The target is a NUDIX domain-containing protein from a Clostridiaceae bacterium: MIKVTFHSDTEVDEKNLIIAIIASIYNKKWVFCKHSKRGTFEMPAGRREKNESIENTARRELYEETGATKFDLYPVSVYSVIENHQTNYGKLFFADIKVMKRIPEGSEMDFIILSDNLPEKLTYEYIQTKLFEKALEYAISNSFISS

The starting binder is a nanobody: QVQLVESGGGSVQAGGSLRLSCAASGNTSSLQTMGWFRQAPGKEREGVAALVPINGVTYYADSVKGRFTVSLDNAKNTVYLQMNSLKPEDTALYYCAATTLILGPKWTRLELYAYWGQGTQVTVSA

In silico complex, binder last:
Amino acid sequence: MIKVTFHSDTEVDEKNLIIAIIASIYNKKWVFCKHSKRGTFEMPAGRREKNESIENTARRELYEETGATKFDLYPVSVYSVIENHQTNYGKLFFADIKVMKRIPEGSEMDFIILSDNLPEKLTYEYIQTKLFEKALEYAISNSFISS
Amino acid sequence: QVQLVESGGGSVQAGGSLRLSCAASGNTSSLQTMGWFRQAPGKEREGVAALVPINGVTYYADSVKGRFTVSLDNAKNTVYLQMNSLKPEDTALYYCAATTLILGPKWTRLELYAYWGQGTQVTVSA
Repeated sequence: MIKVTFHSDTEVDEKNLIIAIIASIYNKKWVFCKHSKRGTFEMPAGRREKNESIENTARRELYEETGATKFDLYPVSVYSVIENHQTNYGKLFFADIKVMKRIPEGSEMDFIILSDNLPEKLTYEYIQTKLFEKALEYAISNSFISS
Repeated sequence: QVQLVESGGGSVQAGGSLRLSCAASGNTSSLQTMGWFRQAPGKEREGVAALVPINGVTYYADSVKGRFTVSLDNAKNTVYLQMNSLKPEDTALYYCAATTLILGPKWTRLELYAYWGQGTQVTVSA
């Protein structure tokens, strides 16, 4: 059983945040990436590197996976995923992409799509659905997307 | 859904120029990458150039960089391939291709393109 829980920033030390995931829009449509190895869609995301803040992880991964070079980035929530008695922590961001350039060489992503809704073939479907719903709520509440 | 029709092929001497056109019709608003491929006799089809209309990003095979330019006329839904300084090894059947995907560095993968034209022949003599 998988459980996704949202936390305040003060409940979890940043050093324990291992993944940044970025729900992103470009031209008012959601950005999803297709992973070369997994063959499914996912929001831009990646693991924090040594001596990297989780916000810098989000900025780096957004660029690396989409080619976004100008964007506004907003923290949405710290989250945890509990699976098989293991808990992993990450941070969900929302990004409003202003300029998207060439996807960099070496990207793990084959291509990106712009979508009004969640794609059907998601990587980790349950987890991403929960995270996307949280980000969509944020985007609507802050007038980035119409309801 | 989408039809692609190439034109502008022909014969030219080495050092010459040609401009290929690819007119798109049908549900063209869904297209996010348009590209050019070529196939020489006895060889596999290979990527030549591609363009992503929404942000203007272009890709080129190393063999054509600096000689070929891909461009788009949005009003006519037509993508062009300007081919300058042509060489005999550029001789091939040239295909227009399109997809609803925004492609990155792996833009040469044929399976990513949903729509293909019939091809137009380019022959470059020494």

The site combines strands, which carry the target's Tyr26, Met100 and Asp110 to Leu114, with adjoining loops. The binder's CDR2 lies against target Tyr26 and Met100 to Arg102, while its CDR3 covers target Asp110 to Leu114 and nearby loop residues. Numbering is sequential along each chain, without an antibody scheme.

All structures and binding outcomes here are computational predictions, not assay results. Each trial mutates the template, meaning the best binder so far.

Trial 1. The binder's Val57, in CDR2, rests against target Lys101 and Arg102. Is Val57→Pro affinity-enhancing, affinity-reducing or affinity-neutral?

Result: Affinity-reducing, by prediction. Proline touches the same residues, so contacts do not explain the drop. Its ring may constrain the backbone unfavorably.

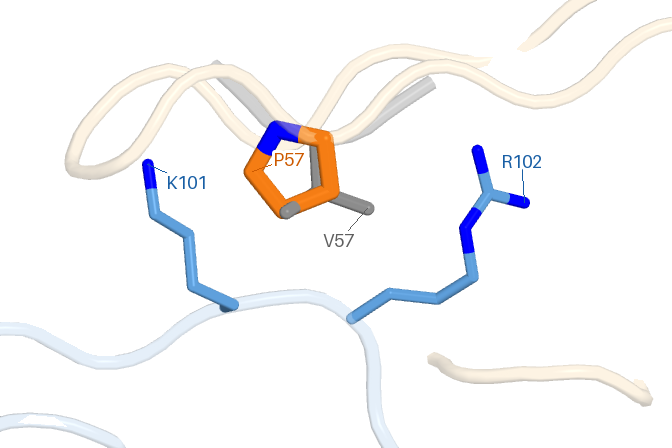
Val57→Pro beside target Lys101 and Arg102, with the old side chain gray, the new one orange and target residues blue. Throughout, dashed lines are the polar contacts of just the one model drawn; the text goes by what most predictions agree on, which may be fewer bonds.

Trial 2. In CDR2, Asn55 touches target Met100 and hydrogen-bonds to its backbone. Is binding lower or higher after Asn55→Phe?

Result: Much lower, as modelled. Phenylalanine lies against target Tyr26 and Met100, but its ring cannot make the hydrogen bond, which probably matters more than added hydrophobic contact.

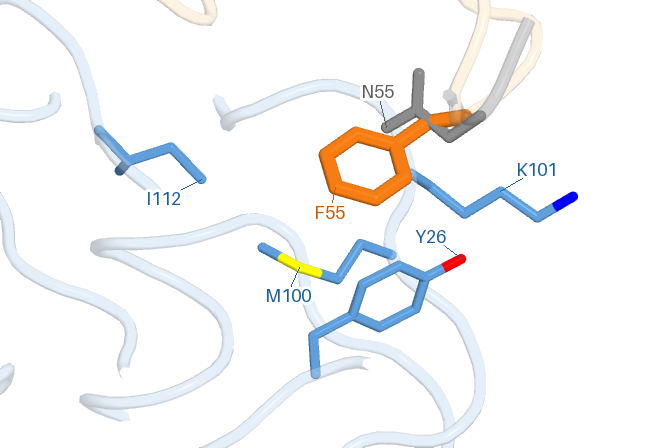
Asn55→Phe near target Tyr26 and Met100.

Trial 3. Asn55 bonds to the target's Met100 backbone, and Leu103, in CDR3, touches target Phe111. Is binding enhanced by Asn55→Arg/Leu103→Tyr?

Result: No, predicted binding is diminished. Arginine bonds instead to the backbone of target Thr66 and Lys101, and tyrosine stays on Phe111. Binder Ile54 gains contact with target Met100, but Val57, Tyr59 and Pro105 lose touch with target Lys101, Arg102 and Glu105, respectively. The larger side chains may unsettle the loops, though neither can be blamed alone.

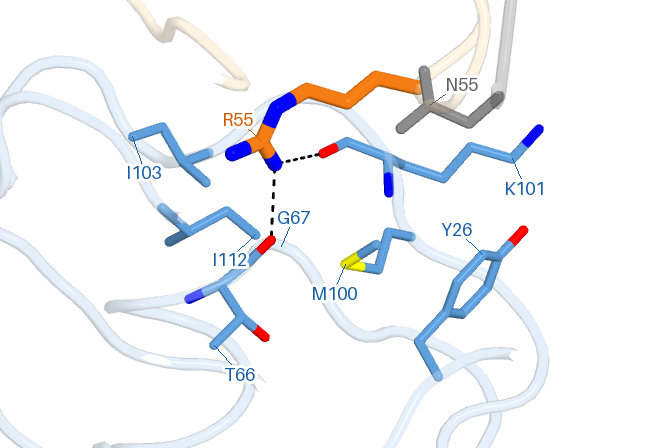
Asn55→Arg near target Thr66, Met100 and Lys101.

Trial 4. Thr58, in CDR2, hydrogen-bonds through its backbone to target Arg102, while Leu103 meets target Phe111. Would Thr58→Ser/Leu103→Tyr be a gain or a loss?

Result: A large predicted loss. The binder cannot be placed reliably, leaving no contacts to interpret. Tyr103 has now featured in two poorer designs, but never by itself.

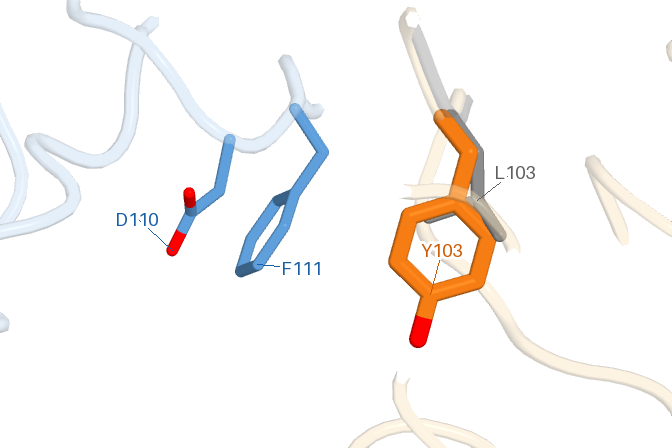
Leu103→Tyr beside target Asp110 and Phe111.

Trial 5. In CDR2, Ile54 leans on target Tyr26, and Val57 on target Lys101 and Arg102. How would you categorise the effect of Ile54→Val/Val57→Gln on affinity?

Result: Strongly affinity-reducing, in the model. Both positions keep their partners, so the cause is unclear. Valine may cover the tyrosine ring less fully, or glutamine may suit the lysine and arginine stems poorly.

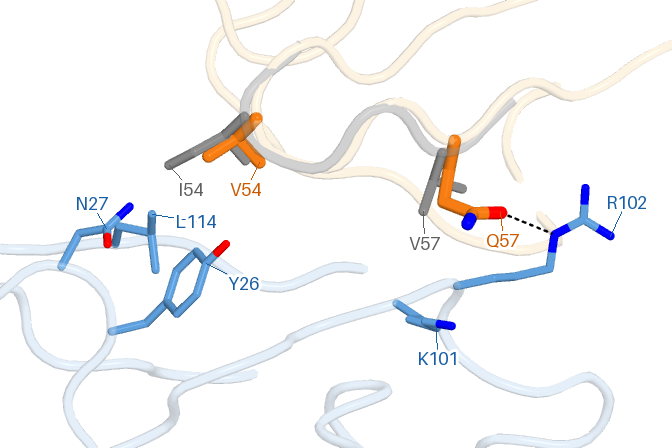
Ile54→Val/Val57→Gln near target Tyr26, Lys101 and Arg102.

Trial 6. The binder's Leu103 sits against the ring of target Phe111. Is binding lower or higher after Leu103→Ile?

Result: Neither; it is predicted to be essentially the same, and leucine stays. Isoleucine only grazes the target's Ile103 and Phe111, suggesting that close packing here is not critical.

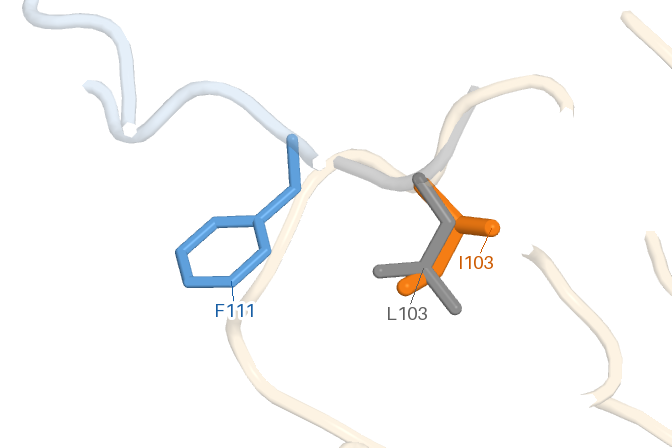
Leu103→Ile beside target Phe111.

Trial 7. Gln32, in CDR1, has no consistent partner. Lys106, in CDR3, hydrogen-bonds to target Ser36 and forms a salt bridge with target Asp110. Is binding enhanced by Gln32→Leu/Lys106→Arg?

Result: Yes, predicted binding is enhanced, and both mutations enter the template. Leucine reaches target Leu114. Arginine gives up Ser36 but keeps the salt bridge and also lies against Asp110, while binder Ile54 picks up target Asn27. The new hydrophobic pairing, arginine's broader charged group, or both could be responsible.

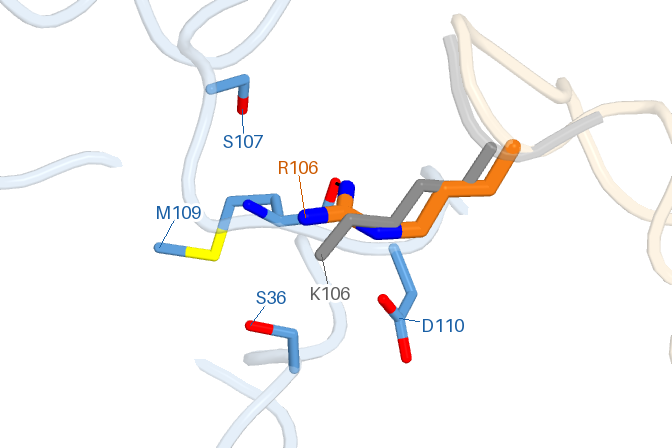
Lys106→Arg near target Ser36 and Asp110.

Trial 8. Leu32 now touches target Leu114, and the backbone of Thr58 bonds to target Arg102. Would Leu32→Thr/Thr58→Ile be a gain or a loss?

Result: A predicted loss. Threonine makes no lasting contact, although Ile58 preserves the backbone bond. In CDR2, Asn55 loses its bond to target Met100, and Ile54 and Val57 slip off target Asn27 and Lys101. The outcome fits a useful role for Leu32, but disturbance of CDR2 could equally explain it.

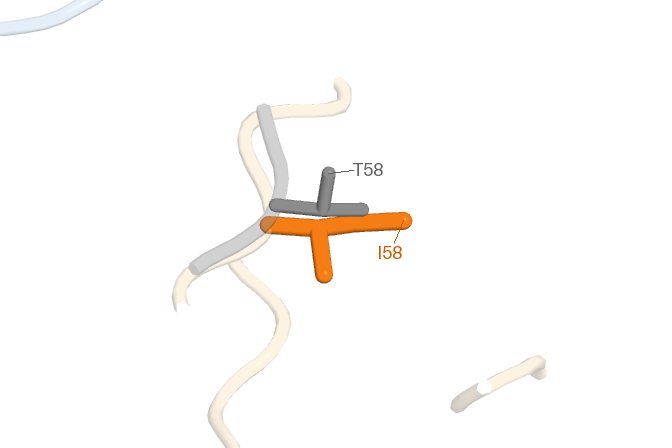
Thr58→Ile, with no target residue close enough to be drawn.

Trial 9. Leu101, in CDR3, also contacts target Phe111. Is Leu101→Ala affinity-enhancing, affinity-reducing or affinity-neutral?

Result: Affinity-enhancing, as computed, so Ala101 joins the template. Alanine still touches Phe111, and binder Arg106 gains a hydrogen bond to the backbone of target Ser107. Removing bulk may let CDR3 settle more comfortably against the strand.

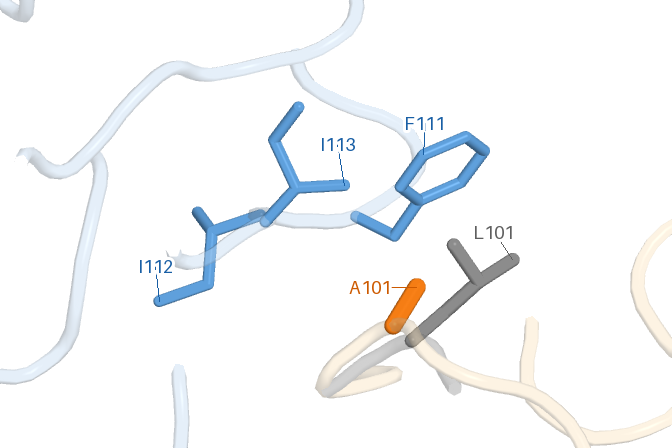
Leu101→Ala beside target Phe111, Ile112 and Ile113.

Trial 10. Ala101 offers target Phe111 just a methyl group. Is binding lower or higher after Ala101→Val?

Result: Neither; the prediction is essentially unchanged, and alanine is kept. Valine touches target Phe111 and Ile113, while binder Ile102 loses its packing against target Ile112. These changes may cancel, and both compact residues appear to fit better than leucine.

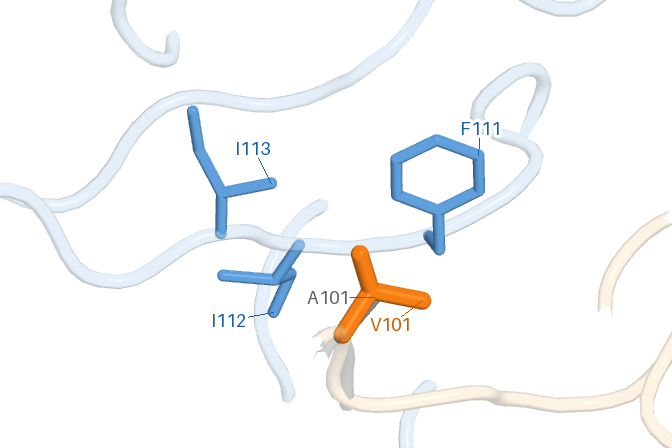
Ala101→Val beside target Phe111, Ile112 and Ile113.

Trial 11. Ile54 rests on target Tyr26, and Val57 on target Lys101 and Arg102. Is binding enhanced by Ile54→Met/Val57→Asp?

Result: No, it is predicted to be greatly diminished. Methionine stays on Tyr26. Aspartate touches Arg102 and bonds to its backbone, but leaves Lys101 and forms no salt bridge. In CDR3, Ile102 loses target Leu114, and Arg106 loses a bond to the target's Met109 backbone. Either mutation might be shifting the binder, and a negative charge beside two basic residues is apparently no guarantee of benefit.

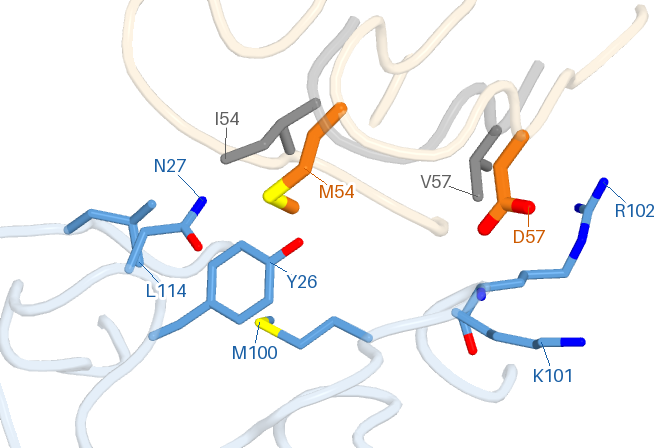
Ile54→Met/Val57→Asp near target Tyr26, Lys101 and Arg102.

Trial 12. Ile102, in CDR3, forms a backbone-to-backbone hydrogen bond with target Ile112 and nestles against that residue and Leu114. Would Ile102→Glu be a gain or a loss?

Result: A large loss in predicted binding. Glutamate keeps the backbone bond and touches target Ile103 and Ile112, but not Leu114. Binder Val57 also loses target Lys101. Placing a charge among hydrophobic side chains is probably costly.

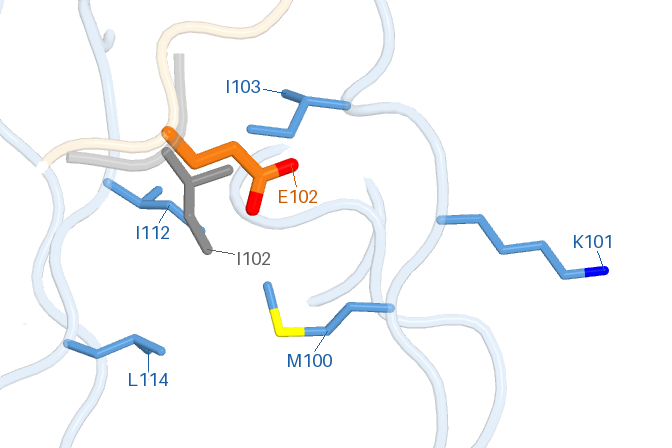
Ile102→Glu among target Ile103, Ile112 and Leu114.

Trial 13. Again the binder's Ile102 starts against target Ile112 and Leu114. How would you categorise the effect of Ile102→Ser on affinity?

Result: Strongly affinity-reducing, by prediction, with no dependable binding arrangement. Serine is uncharged, so this trial and the previous one together suggest that the position needs hydrophobic bulk, beyond simply avoiding charge.

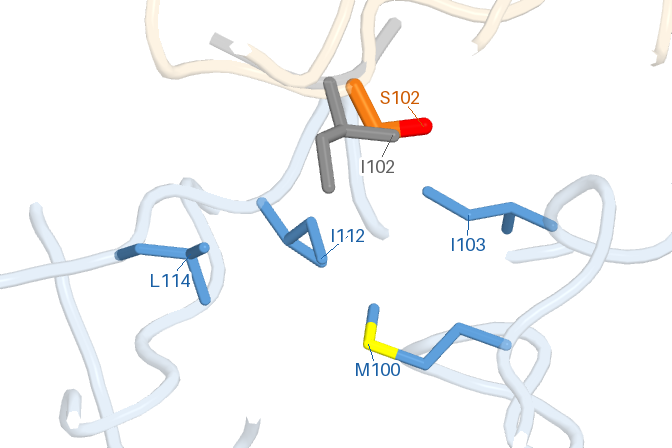
Ile102→Ser near target Ile112 and Leu114.

Trial 14. In CDR3, Leu103 meets target Phe111, and Pro105 lies against the target's Ile103 and Glu105. Is binding lower or higher after Leu103→Phe/Pro105→Arg?

Result: Much lower, as modelled, and the binder's position becomes too uncertain to read contacts. Removing proline may loosen the loop, or the aromatic ring may crowd it; this pair cannot separate the two.

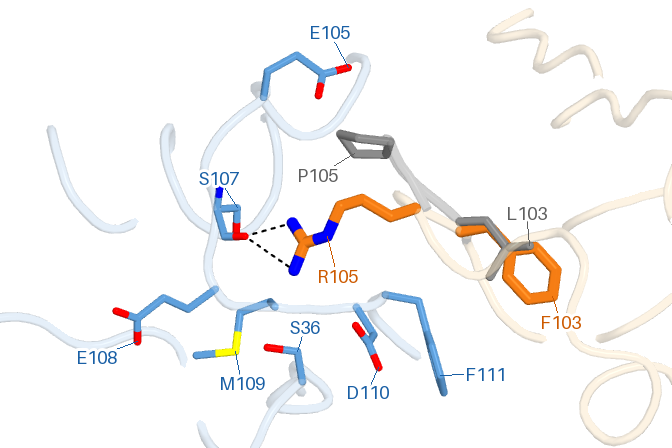
Leu103→Phe/Pro105→Arg near target Glu105, Asp110 and Phe111.

Trial 15. The binder's Leu112, in CDR3, contacts target Phe111. Is binding enhanced by Leu112→Phe?

Result: Yes, predicted binding is enhanced, and Phe112 enters the template. It touches target Asp110 as well as Phe111, probably because its broad ring covers more of the strand and suits an aromatic neighbor.

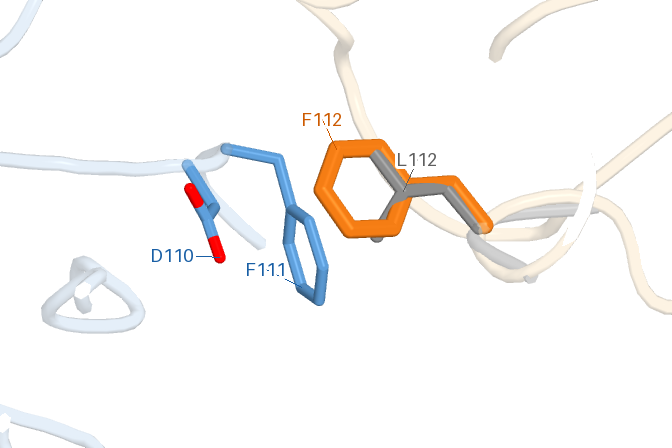
Leu112→Phe beside target Asp110 and Phe111.

The best design overall carries Gln32→Leu/Leu101→Ala/Lys106→Arg/Leu112→Phe. It is predicted to bind far better than the starting nanobody, with a confidently modelled interface.

Its sequence is: QVQLVESGGGSVQAGGSLRLSCAASGNTSSLLTMGWFRQAPGKEREGVAALVPINGVTYYADSVKGRFTVSLDNAKNTVYLQMNSLKPEDTALYYCAATTAILGPRWTRLEFYAYWGQGTQVTVSA

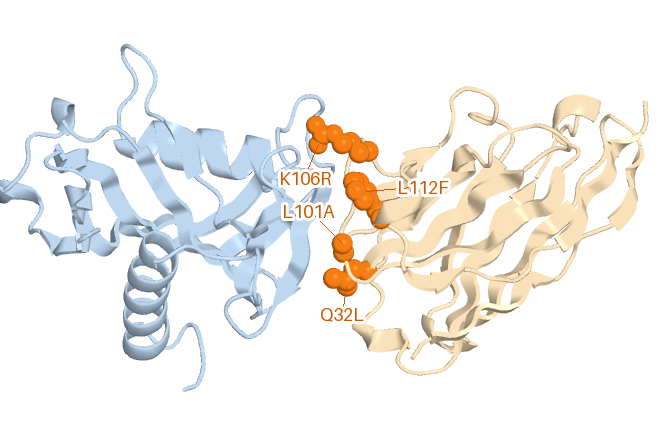
The final complex, with the target pale blue, the binder pale orange and side chains that differ from the start as orange spheres.

For this target, the predictions favor hydrophobic coverage of its Phe111 to Leu114 strand, bordered by polar anchors. Binder position 102 needs a sizeable hydrophobic side chain such as isoleucine against target Ile112 and Leu114, and both glutamate and serine are strongly disfavored. Around target Phe111, the preferred size depends on the binder position: alanine or valine at 101, leucine or isoleucine at 103, and phenylalanine at 112. Leu32 against target Leu114 and Arg106 paired with target Asp110 are favored together, although their separate contributions are unknown.

In CDR2, the predictions favor keeping Asn55 bonded to the target's Met100 backbone, Ile54 on target Tyr26, and Val57, Thr58 and Tyr59 along target Lys101 and Arg102. They argue against phenylalanine at binder position 55 and proline at 57. Aromatic residues at 103, polar residues at 57 and replacements for Ile54, Thr58 or Pro105 also call for caution, though these fare poorly in paired mutations and are never tested alone.